The target is an acyl carrier protein from Bacillota, and the most distinctive residue of the site is a serine, the one that in this protein family carries the phosphopantetheine arm. The binder is a 78-residue helical miniprotein. Both the structures and the binding changes described here were computed by a model that judges predicted interfaces; nothing was measured.

Target sequence: MIFNRICQIIADQLDIDADSIRMESSIQDDLNADSLDVMEVAMAVGDEYDIEISEEELENIKTVGDVVRYVEAAVNDD
Starting binder sequence: SPPLAARNYLVNFGERAAKMSPEKRRRQAEMVISFLLREFGLESPEEIIEYVENAGNVDERYLRAKRIMEEALEVMAQ

Backbone model:
């Protein structure tokens, strides 16, 4: 599922346990990502799902759930 | 250090971008350039190069990323 895959991507990028990540986890506050980490995660997610996440969209993404919802919208528009 | 962090980010971008279509690579490179200028308080792409090369190693991975960024800058100048 997309959530589990996103958790794995984030865990790999931040070197944390994927099982510790929840939909409501704040990427910066709860997962201790800095602005560079957030950009790395966004690029990794974009590569995984072949999508682009703009700077404007990154400003609106605060939690893991925000990333999941963005990706779900992009991949479920078959 | 900030220059090393910026260098590592640019190198990682270059590796992902090598797999992108030319159009996606250009759009992503524009976003990366804008982000680095803002995040590290730099005024031009030339300052990005000076800043990250101050961190030390000019190796093959970095040179690949640099070429990708320079190609995007040429397109942006048109």
């Amino acid at each position: 599922m997309i959530f589990n895959r996103i958790c794995q991507i984030i865990a790999d990028q931040l070197d944390i346990d994927a099982d510790s990540i929840r939909m409501e986890s704040s990427i910066q506050d709860d997962l201790n990502a800095d602005s560079l980490d957030v950009m790395e995660v966004a690029m990794a997610v974009g590569d995984e799902y072949d999508i682009e996440i703009s700077e404007e969209e990154l400003e609106n993404i605060k939690t893991v759930g925000d990333v999941v919802r963005y990706v779900e919208a992009a991949v479920n528009d078959d | 250090s900030p220059p090393l962090a910026a260098r590592n980010y640019l190198v990682n971008f270059g590796e992902r971008a090598a797999k992108m279509s030319p159009e996606k690579r250009r759009r992503q490179a524009e976003m990366v350039i804008s982000f680095l200028l803002r995040e590290f308080g730099l005024e031009s792409p030339e300052e990005i190069i000076e800043y990250v090369e101050n961190a030390g190693n000019v190796d093959e991975r970095y040179l690949r990323a640099k070429r990708i960024m320079e190609e995007a800058l040429e397109v942006m100048a048109q």

That serine is S35 of the target. Around it lie the target's acidic residues, among them D34, D37, E40, D47 and E55, and a few greasy ones, L36, M39, M43 and L58. In the starting model, the binder met them mostly with its helix 3, aided by residues from helices 1 and 2. Each step below changed one or two binder residues in the best design so far, called the baseline.

## Step 1: S34D

The mutation S34D sat on binder helix 3, where S34 made only a slight contact with the target's E55. It replaced a small neutral side chain with an acidic one.

Of the two, the baseline and the S34D variant, the better predicted binder was the baseline, which was kept. The model could not place the variant reliably, so there were no new contacts to read. A likely reason is charge: an added aspartate near a target glutamate would tend to be repelled.

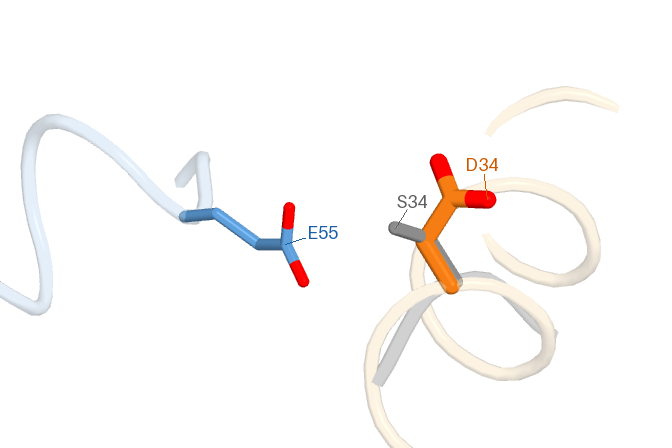
S34D near the target's E55, with the variant laid onto the earlier design's pose; the old side chain is gray, the new one orange and the target blue. In every panel, a dashed line is a polar contact in that particular model; the text follows the consensus of the predictions, so the two can differ.

## Step 2: A5L/R16Q

A5L enlarged a small residue on helix 1 that lightly met the target's L36. R16Q, on helix 2, replaced an arginine that formed salt bridges with E40 and D47 and rested against M43 and A44.

Per the model, binding after A5L/R16Q moved downward relative to the baseline, so neither mutation was carried forward. No dependable placement came with the prediction. Glutamine is neutral and could not keep the salt bridges, which may have contributed, but the pair leaves the share of A5L unknown.

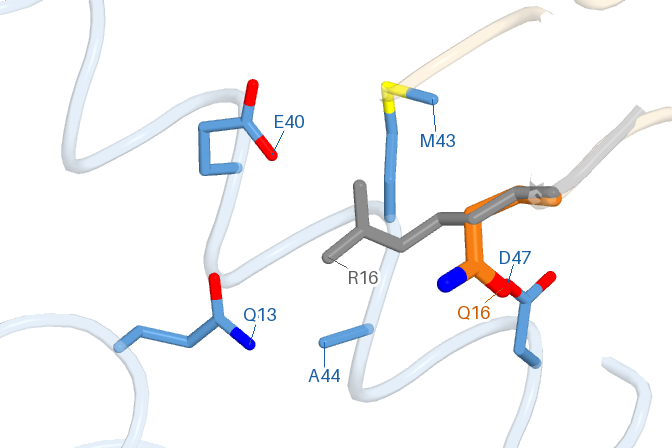
R16Q beside the target's Q13, E40, M43, A44 and D47, with the variant laid onto the earlier design's pose.

## Step 3: V11T/I68L

V11T fell in a loop and I68L on helix 5. Neither V11 nor I68 had a steady contact with the target, and both changes were modest in size.

Relative to the baseline, V11T/I68L seemed to favor complex formation with the target, and by a large predicted margin. Both mutations entered the new baseline. The pose shifted: T11 lightly met Q13, L68 reached M39, V32 met M43, S34 hydrogen-bonded to E55, and F35 gained L58. Y9 lost L36, M39 and M43. The benefit probably came from this wider rearrangement, though the step does not say which mutation prompted it.

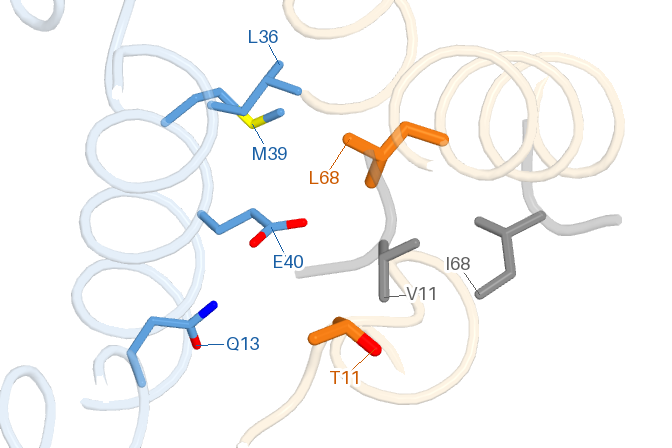
I68L and V11T near the target's Q13, L36, M39 and E40, with the old binder laid onto the new pose.

## Step 4: R16H/F35R

In the new pose, R16 on helix 2 lay against the target's D47, and F35 on helix 3 nestled among S35, M39 and L58. R16H made the first smaller, and R16 gave way to a ring; F35R turned the aromatic residue into a charged one.

As for R16H/F35R, the binder ended up binding far worse by prediction, and the baseline stood. The variant had no trustworthy pose. A charged arginine is poorly suited to a spot lined by methionine and leucine, which is a plausible cause, although R16H changed at the same time.

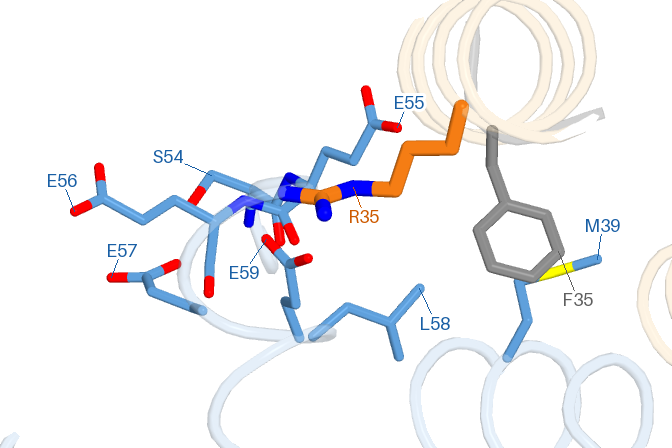
F35R near the target's M39, S54, E55, E56, E57, L58 and E59, with the variant laid onto the earlier design's pose.

## Step 5: F40R/R64K

F40, on helix 3, covered the target's L36. R64, on helix 5, formed salt bridges with D34, D37 and E40 and also lay along L36. F40R introduced a charge, while R64K kept one in a different shape.

Against the target, the F40R/R64K variant was predicted to perform far worse than the baseline, which remained in place. Its pose was too uncertain to interpret. Losing a hydrophobic partner for L36 may have mattered, but the two mutations cannot be separated.

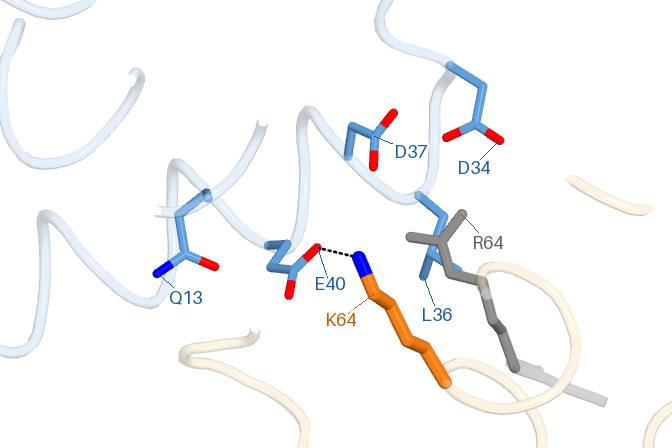
R64K near the target's Q13, D34, L36, D37 and E40.

## Step 6: E39Q/R61S

Both old residues attended to the distinctive serine. E39 on helix 3 hydrogen-bonded to S35; R61 on helix 5 did the same, while also forming a salt bridge with D34 and resting on L36. E39Q removed a negative charge, and R61S removed a long, positive side chain.

Of the baseline and the E39Q/R61S variant, the better binder was again expected to be the baseline, by a wide margin. No reliable new contacts were available. Serine is short and neutral, so it could not replace arginine's salt bridge with D34; how much E39Q added is unknown.

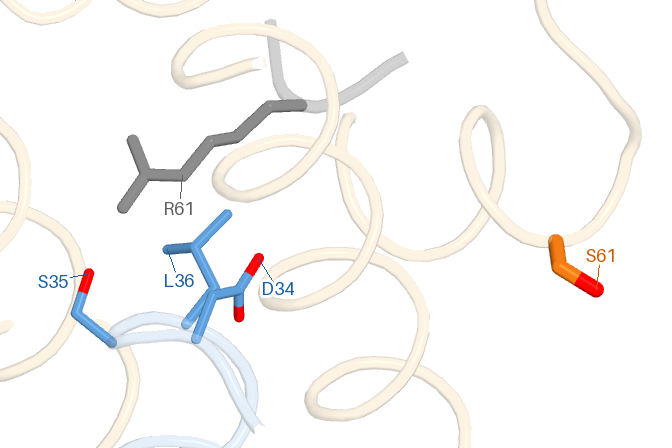
R61S near the target's D34, S35 and L36, with the variant laid onto the earlier design's pose.

## Step 7: R16L/R27K

R16L swapped the helix 2 arginine beside D47 for a hydrophobic leucine. R27K was gentler: on helix 3, R27 both lay against E52 and formed a salt bridge with it, and lysine kept the positive charge.

Per the model, binding after R16L/R27K moved downward relative to the baseline, and neither change was retained. L16 met M43, A44 and D47, more residues than before, while K27 kept only its salt bridge and K24 no longer lay against E52. The likely cost was a positive charge next to D47, which extra hydrophobic contact did not make up for.

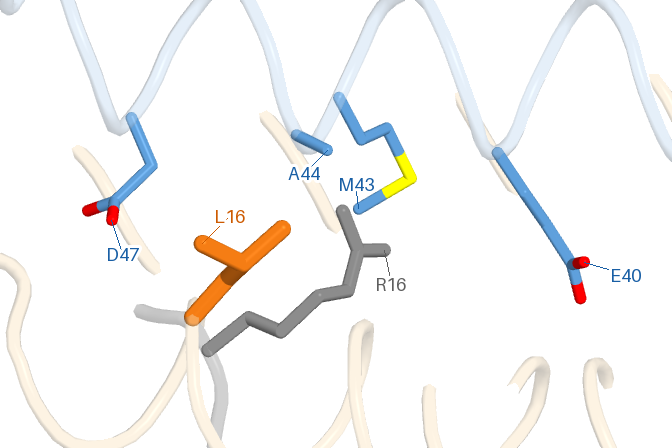
R16L near the target's E40, M43, A44 and D47.

## Step 8: Y9I/M31Y

Y9I replaced a helix 1 tyrosine that lightly met the target's Q13. M31Y, on helix 3, replaced a methionine set against S54 and E55 with a bulkier aromatic residue that carries a hydroxyl.

Relative to the baseline, Y9I/M31Y seemed to disfavor complex formation with the target strongly, so the baseline was unchanged. The prediction gave no settled pose, and the contacts therefore do not explain the drop or divide it between the two positions.

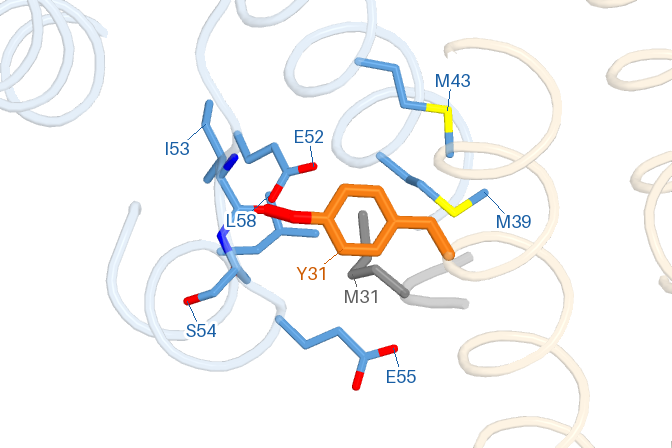
M31Y near the target's M39, M43, E52, I53, S54, E55 and L58.

## Step 9: Y9I

Here Y9I was tried alone, with M31 left as it was. The old tyrosine still had only its light contact with Q13.

As for Y9I, the binder ended up binding better by prediction, and the mutation joined the baseline. I9 met both Q13 and E40, so the smaller hydrophobic residue probably fitted this edge more closely. The result also suggests that the loss in the previous step came from M31Y, or from its combination with Y9I, rather than from Y9I itself.

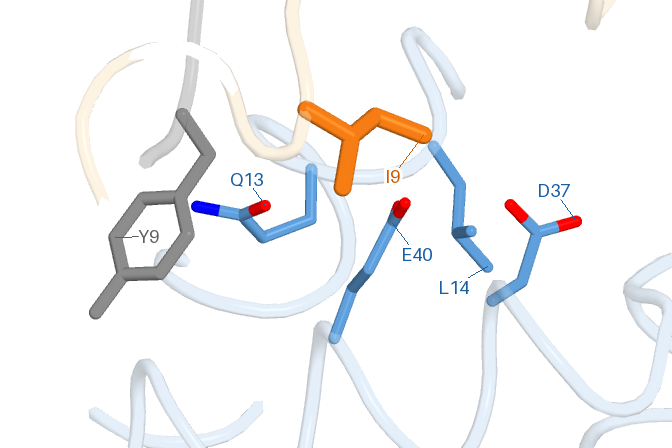
Y9I near the target's Q13, L14, D37 and E40, with the old binder laid onto the new pose.

## Step 10: Q28E/F35T

On helix 3, Q28 lay against M43 and E52, and its side chain hydrogen-bonded to the backbone of I53. F35 still sat among S35, M39 and L58. Q28E added a negative charge; F35T replaced an aromatic ring with a small polar side chain.

Against the target, the Q28E/F35T variant was predicted to perform far worse than the baseline, which was kept. There was no dependable pose. Threonine offers much less hydrophobic surface to M39 and L58, a probable factor, but Q28E may have contributed too.

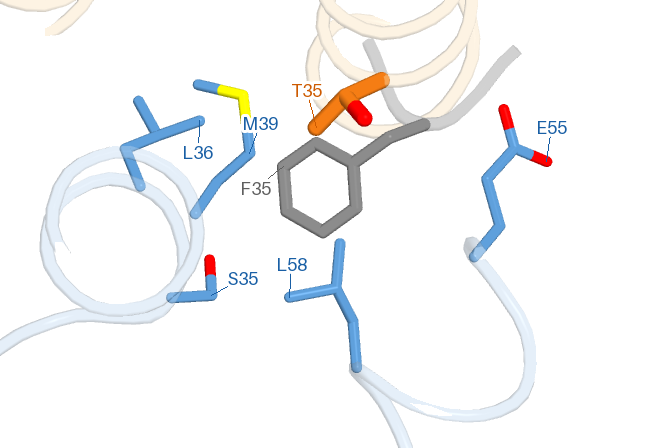
F35T near the target's S35, L36, M39, E55 and L58.

## Step 11: I9E/M31F

I9E changed the helix 1 isoleucine that met Q13 and E40 into an acid. M31F changed the helix 3 methionine, then touching M43, S54 and E55, into a hydrophobic aromatic residue.

Of the two, the baseline and the I9E/M31F variant, the better predicted binder was the variant, and both mutations were carried forward. The pose shifted. E9 had no steady contact, while F31 kept its old partners and added M39. N12 hydrogen-bonded to Q13, the backbone of F13 hydrogen-bonded to E40, and R16 met M43. In exchange, K24 lost E52 and its hydrogen bond to the backbone of D50, and R27 no longer lay against E52. The broader hydrophobic contact of F31 is a likely contributor, but the pair was not separated.

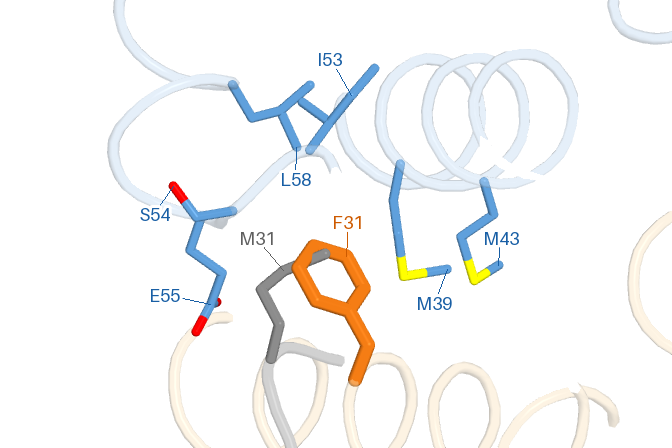
M31F near the target's M39, M43, I53, S54, E55 and L58.

## Step 12: N12L

N12L, on helix 2, replaced the asparagine that hydrogen-bonded to the target's Q13 with a hydrophobic leucine of similar size.

Per the model, binding after N12L moved sharply downward relative to the baseline, and N12 stayed. L12 met M43, and R61 gained a salt bridge with D34. Yet the hydrogen bond from F13's backbone to E40, R16's contact with M43 and K24's salt bridge with D47 all disappeared. Leucine's side chain cannot hydrogen-bond, so the polar link to Q13 was probably part of the loss.

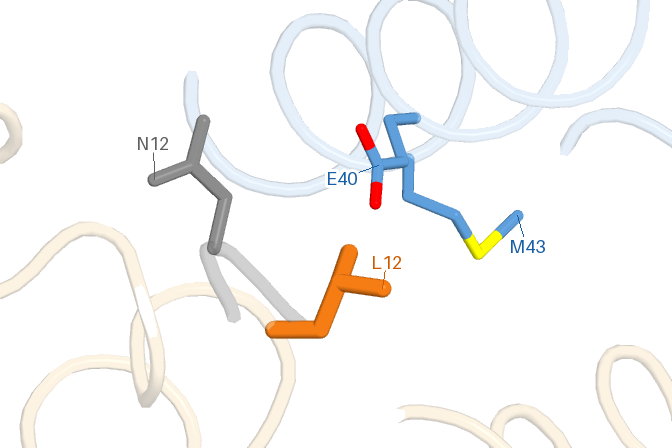
N12L near the target's E40 and M43, with the old binder laid onto the new pose.

## Step 13: Q28F

Q28, on helix 3, now lay against M43, with its side chain hydrogen-bonded to that residue's backbone. Q28F replaced it with a large aromatic residue.

Relative to the baseline, Q28F seemed to disfavor complex formation with the target, so it was set aside. F28 met M43 and D47, N12 lay against Q13, and K24 met D47. F13's backbone hydrogen bond to E40 and R16's contact with M43 were lost. Phenylalanine's side chain could not keep the hydrogen bond, which extra bulk probably failed to repay.

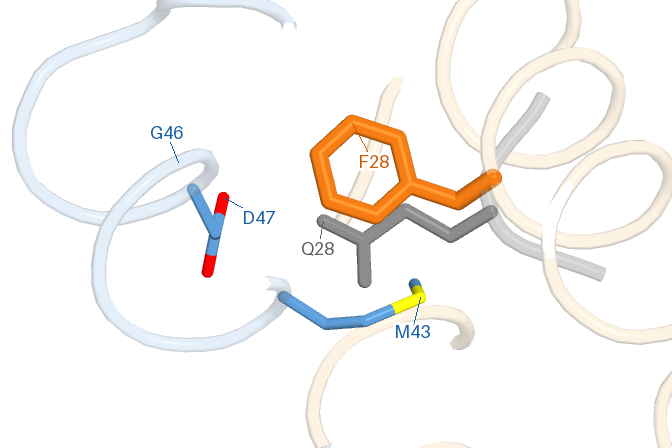
Q28F near the target's M43, G46 and D47.

## Step 14: R16E/F31H

R16 on helix 2 formed a salt bridge with D47 and lay against M43 and A44. F31 on helix 3 covered M39, M43, S54 and E55. R16E reversed a charge, and F31H brought in a smaller, more polar ring.

As for R16E/F31H, the binder ended up binding far worse by prediction, and the baseline held. The pose shifted: E16 only grazed D47, while H31 hydrogen-bonded to E52 and met I53 and S54 but neither methionine. K24 and R27 regained contacts around D50 and E52, while K24's salt bridge with D47 and the hydrogen bonds from N12 and F13's backbone were lost. Placing an acid by D47 probably hurt, though F31H may share the blame.

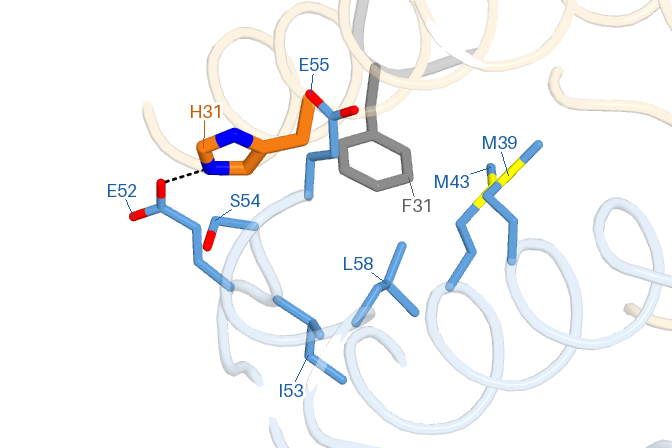
F31H near the target's M39, M43, E52, I53, S54, E55 and L58.

## Step 15: T11V

T11V restored the valine of the starting loop. T11 itself made only a faint contact with the target's E40.

Against the target, the T11V variant was predicted to perform far worse than the baseline, so threonine remained. V11 lightly met Q13, E40 and A44, R16 lay against D47, and R61 gained a salt bridge with D34. Lost were N12's hydrogen bond to Q13, F13's backbone hydrogen bond to E40 and Q28's to the backbone of M43. The direct contacts at position 11 do not explain so large a drop; its effect on neighbors may.

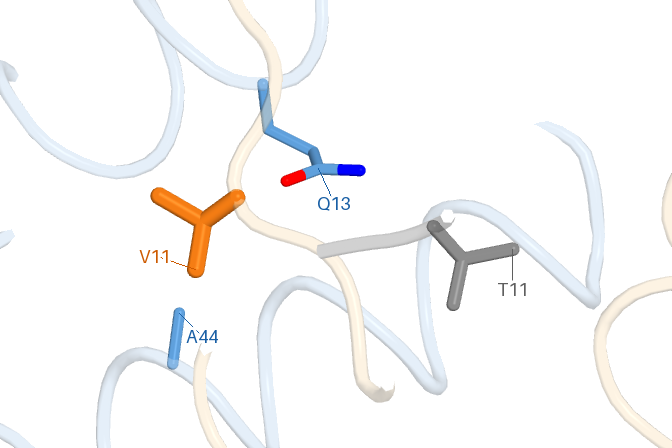
T11V near the target's Q13 and A44, with the old binder laid onto the new pose.

## Step 16: F35Y/R38E

Both residues sat on helix 3. F35 covered S35, M39, E55 and L58, while R38 formed salt bridges with E55 and E59. F35Y added a hydroxyl to the ring, and R38E reversed the charge.

Of the baseline and the F35Y/R38E variant, neither was predicted to be the better binder, and the baseline was left as it was. Y35 hydrogen-bonded to the backbone of S35 and kept S35, M39 and E55 but not L58; E38 only skimmed E55. The new hydrogen bond may have offset the lost salt bridges, but the pair hides each separate effect.

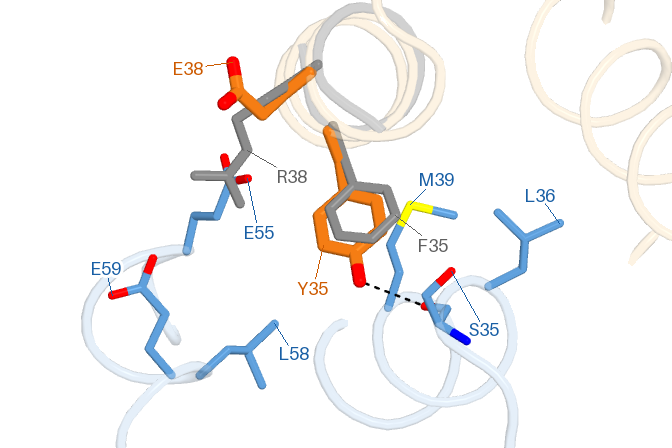
F35Y and R38E near the target's S35, L36, M39, E55, L58 and E59.

## Step 17: V32Q/R64M

V32, on helix 3, met the target's M43. R64, on helix 5, formed salt bridges with D34 and D37 and lay along L36. V32Q made the first position polar; R64M made the second neutral.

Per the model, binding after V32Q/R64M moved far downward relative to the baseline, and both old residues stayed. Q32 met M39 as well as M43, while M64 kept only L36. Methionine cannot pair with acids, so the missing salt bridges are a likely reason, with V32Q's part unresolved.

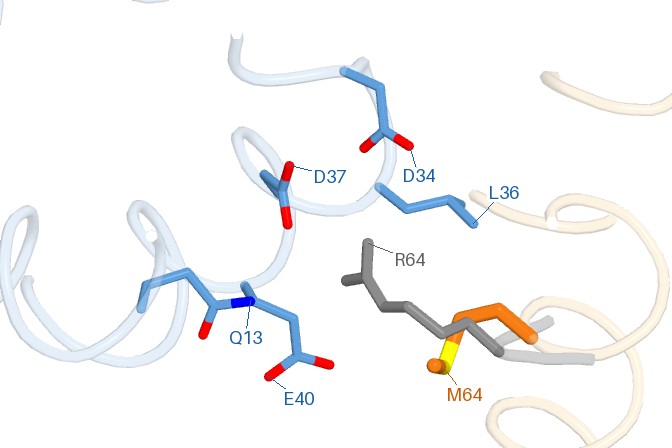
R64M near the target's Q13, D34, L36, D37 and E40.

## Step 18: L36Y/E39D

The binder's own L36, on helix 3, lightly met the target's L36. Nearby, E39 hydrogen-bonded to S35. L36Y enlarged the first residue, and E39D shortened the second while keeping its charge.

Relative to the baseline, L36Y/E39D seemed to disfavor complex formation with the target strongly, and the baseline was kept. Without a trustworthy pose, the contacts cannot explain the result. Aspartate's shorter reach toward S35 is one possibility.

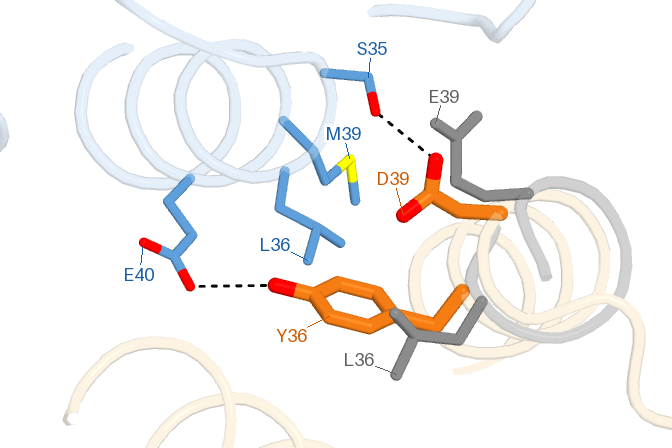
L36Y and E39D near the target's S35, L36, M39 and E40.

## Step 19: F31M/L68I

F31M restored methionine on helix 3, where F31 covered M39, M43, S54 and E55. L68I restored isoleucine on helix 5, where L68 met L36 and E40.

As for F31M/L68I, the binder ended up binding worse by prediction, so F31 and L68 stayed. M31 lost M39, while I68 met M39 instead of L36 and E40. N12, R38 and E39 gained contacts with E40, E59 and S35, but F13's backbone hydrogen bond to E40, K24's salt bridge with D50 and Q28's hydrogen bond to the backbone of M43 were lost. Methionine's lack of an aromatic ring may matter at position 31, though L68I changed too.

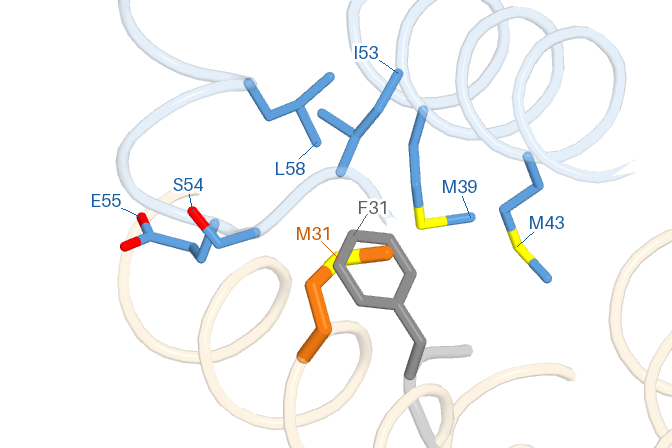
F31M near the target's M39, M43, I53, S54, E55 and L58.

## What this target wants from a binder

The best design overall was the one reached at step 11. It differs from the start by Y9E, V11T, M31F and I68L, and its predicted binding is far stronger than the starting design's.

Final binder sequence: SPPLAARNELTNFGERAAKMSPEKRRRQAEFVISFLLREFGLESPEEIIEYVENAGNVDERYLRAKRLMEEALEVMAQ

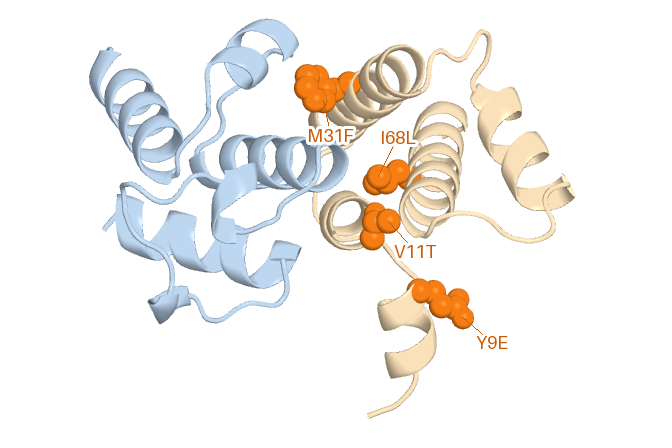
The whole final complex, with the target pale blue, the binder pale orange and the side chains that differ from the start shown as orange spheres.

The predictions favor a binder that pairs positive charge with the target's acids. R16 faces D47, K24 faces D47 and D50, R27 faces E52, and R61 and R64 serve the D34 and D37 side. Every replacement tried at 16, 61 or 64 accompanied a loss, even lysine at 64, but always in a pair, so these lessons are suggestive. R38 is less clear, since R38E came with no net change alongside F35Y.

Between the charges, the predictions favor hydrophobic side chains against the target's L36, M39, M43 and L58. Position 31 appears to suit phenylalanine: tyrosine, histidine and methionine there all accompanied losses. Position 35 seems to want an aromatic residue, with arginine and threonine both linked to large drops and tyrosine to none. F40 and L68 are best kept, on weaker evidence.

Polar residues matter too. Tested alone, N12L and Q28F both lowered predicted binding, favoring side chains that can hydrogen-bond at those positions. E39 is the binder's acidic exception, linked to S35, and both its replacements came in losing pairs. T11 is favored over valine despite its slight contacts, a reminder that a residue can matter through its neighbors. Position 9 is more forgiving: isoleucine improved on tyrosine, and glutamate was accepted alongside M31F.

What the predictions advise against is new negative charge close to the target's acids, as S34D showed alone, and trading a charged or hydrogen-bonding residue for hydrophobic bulk merely because the bulk touches more.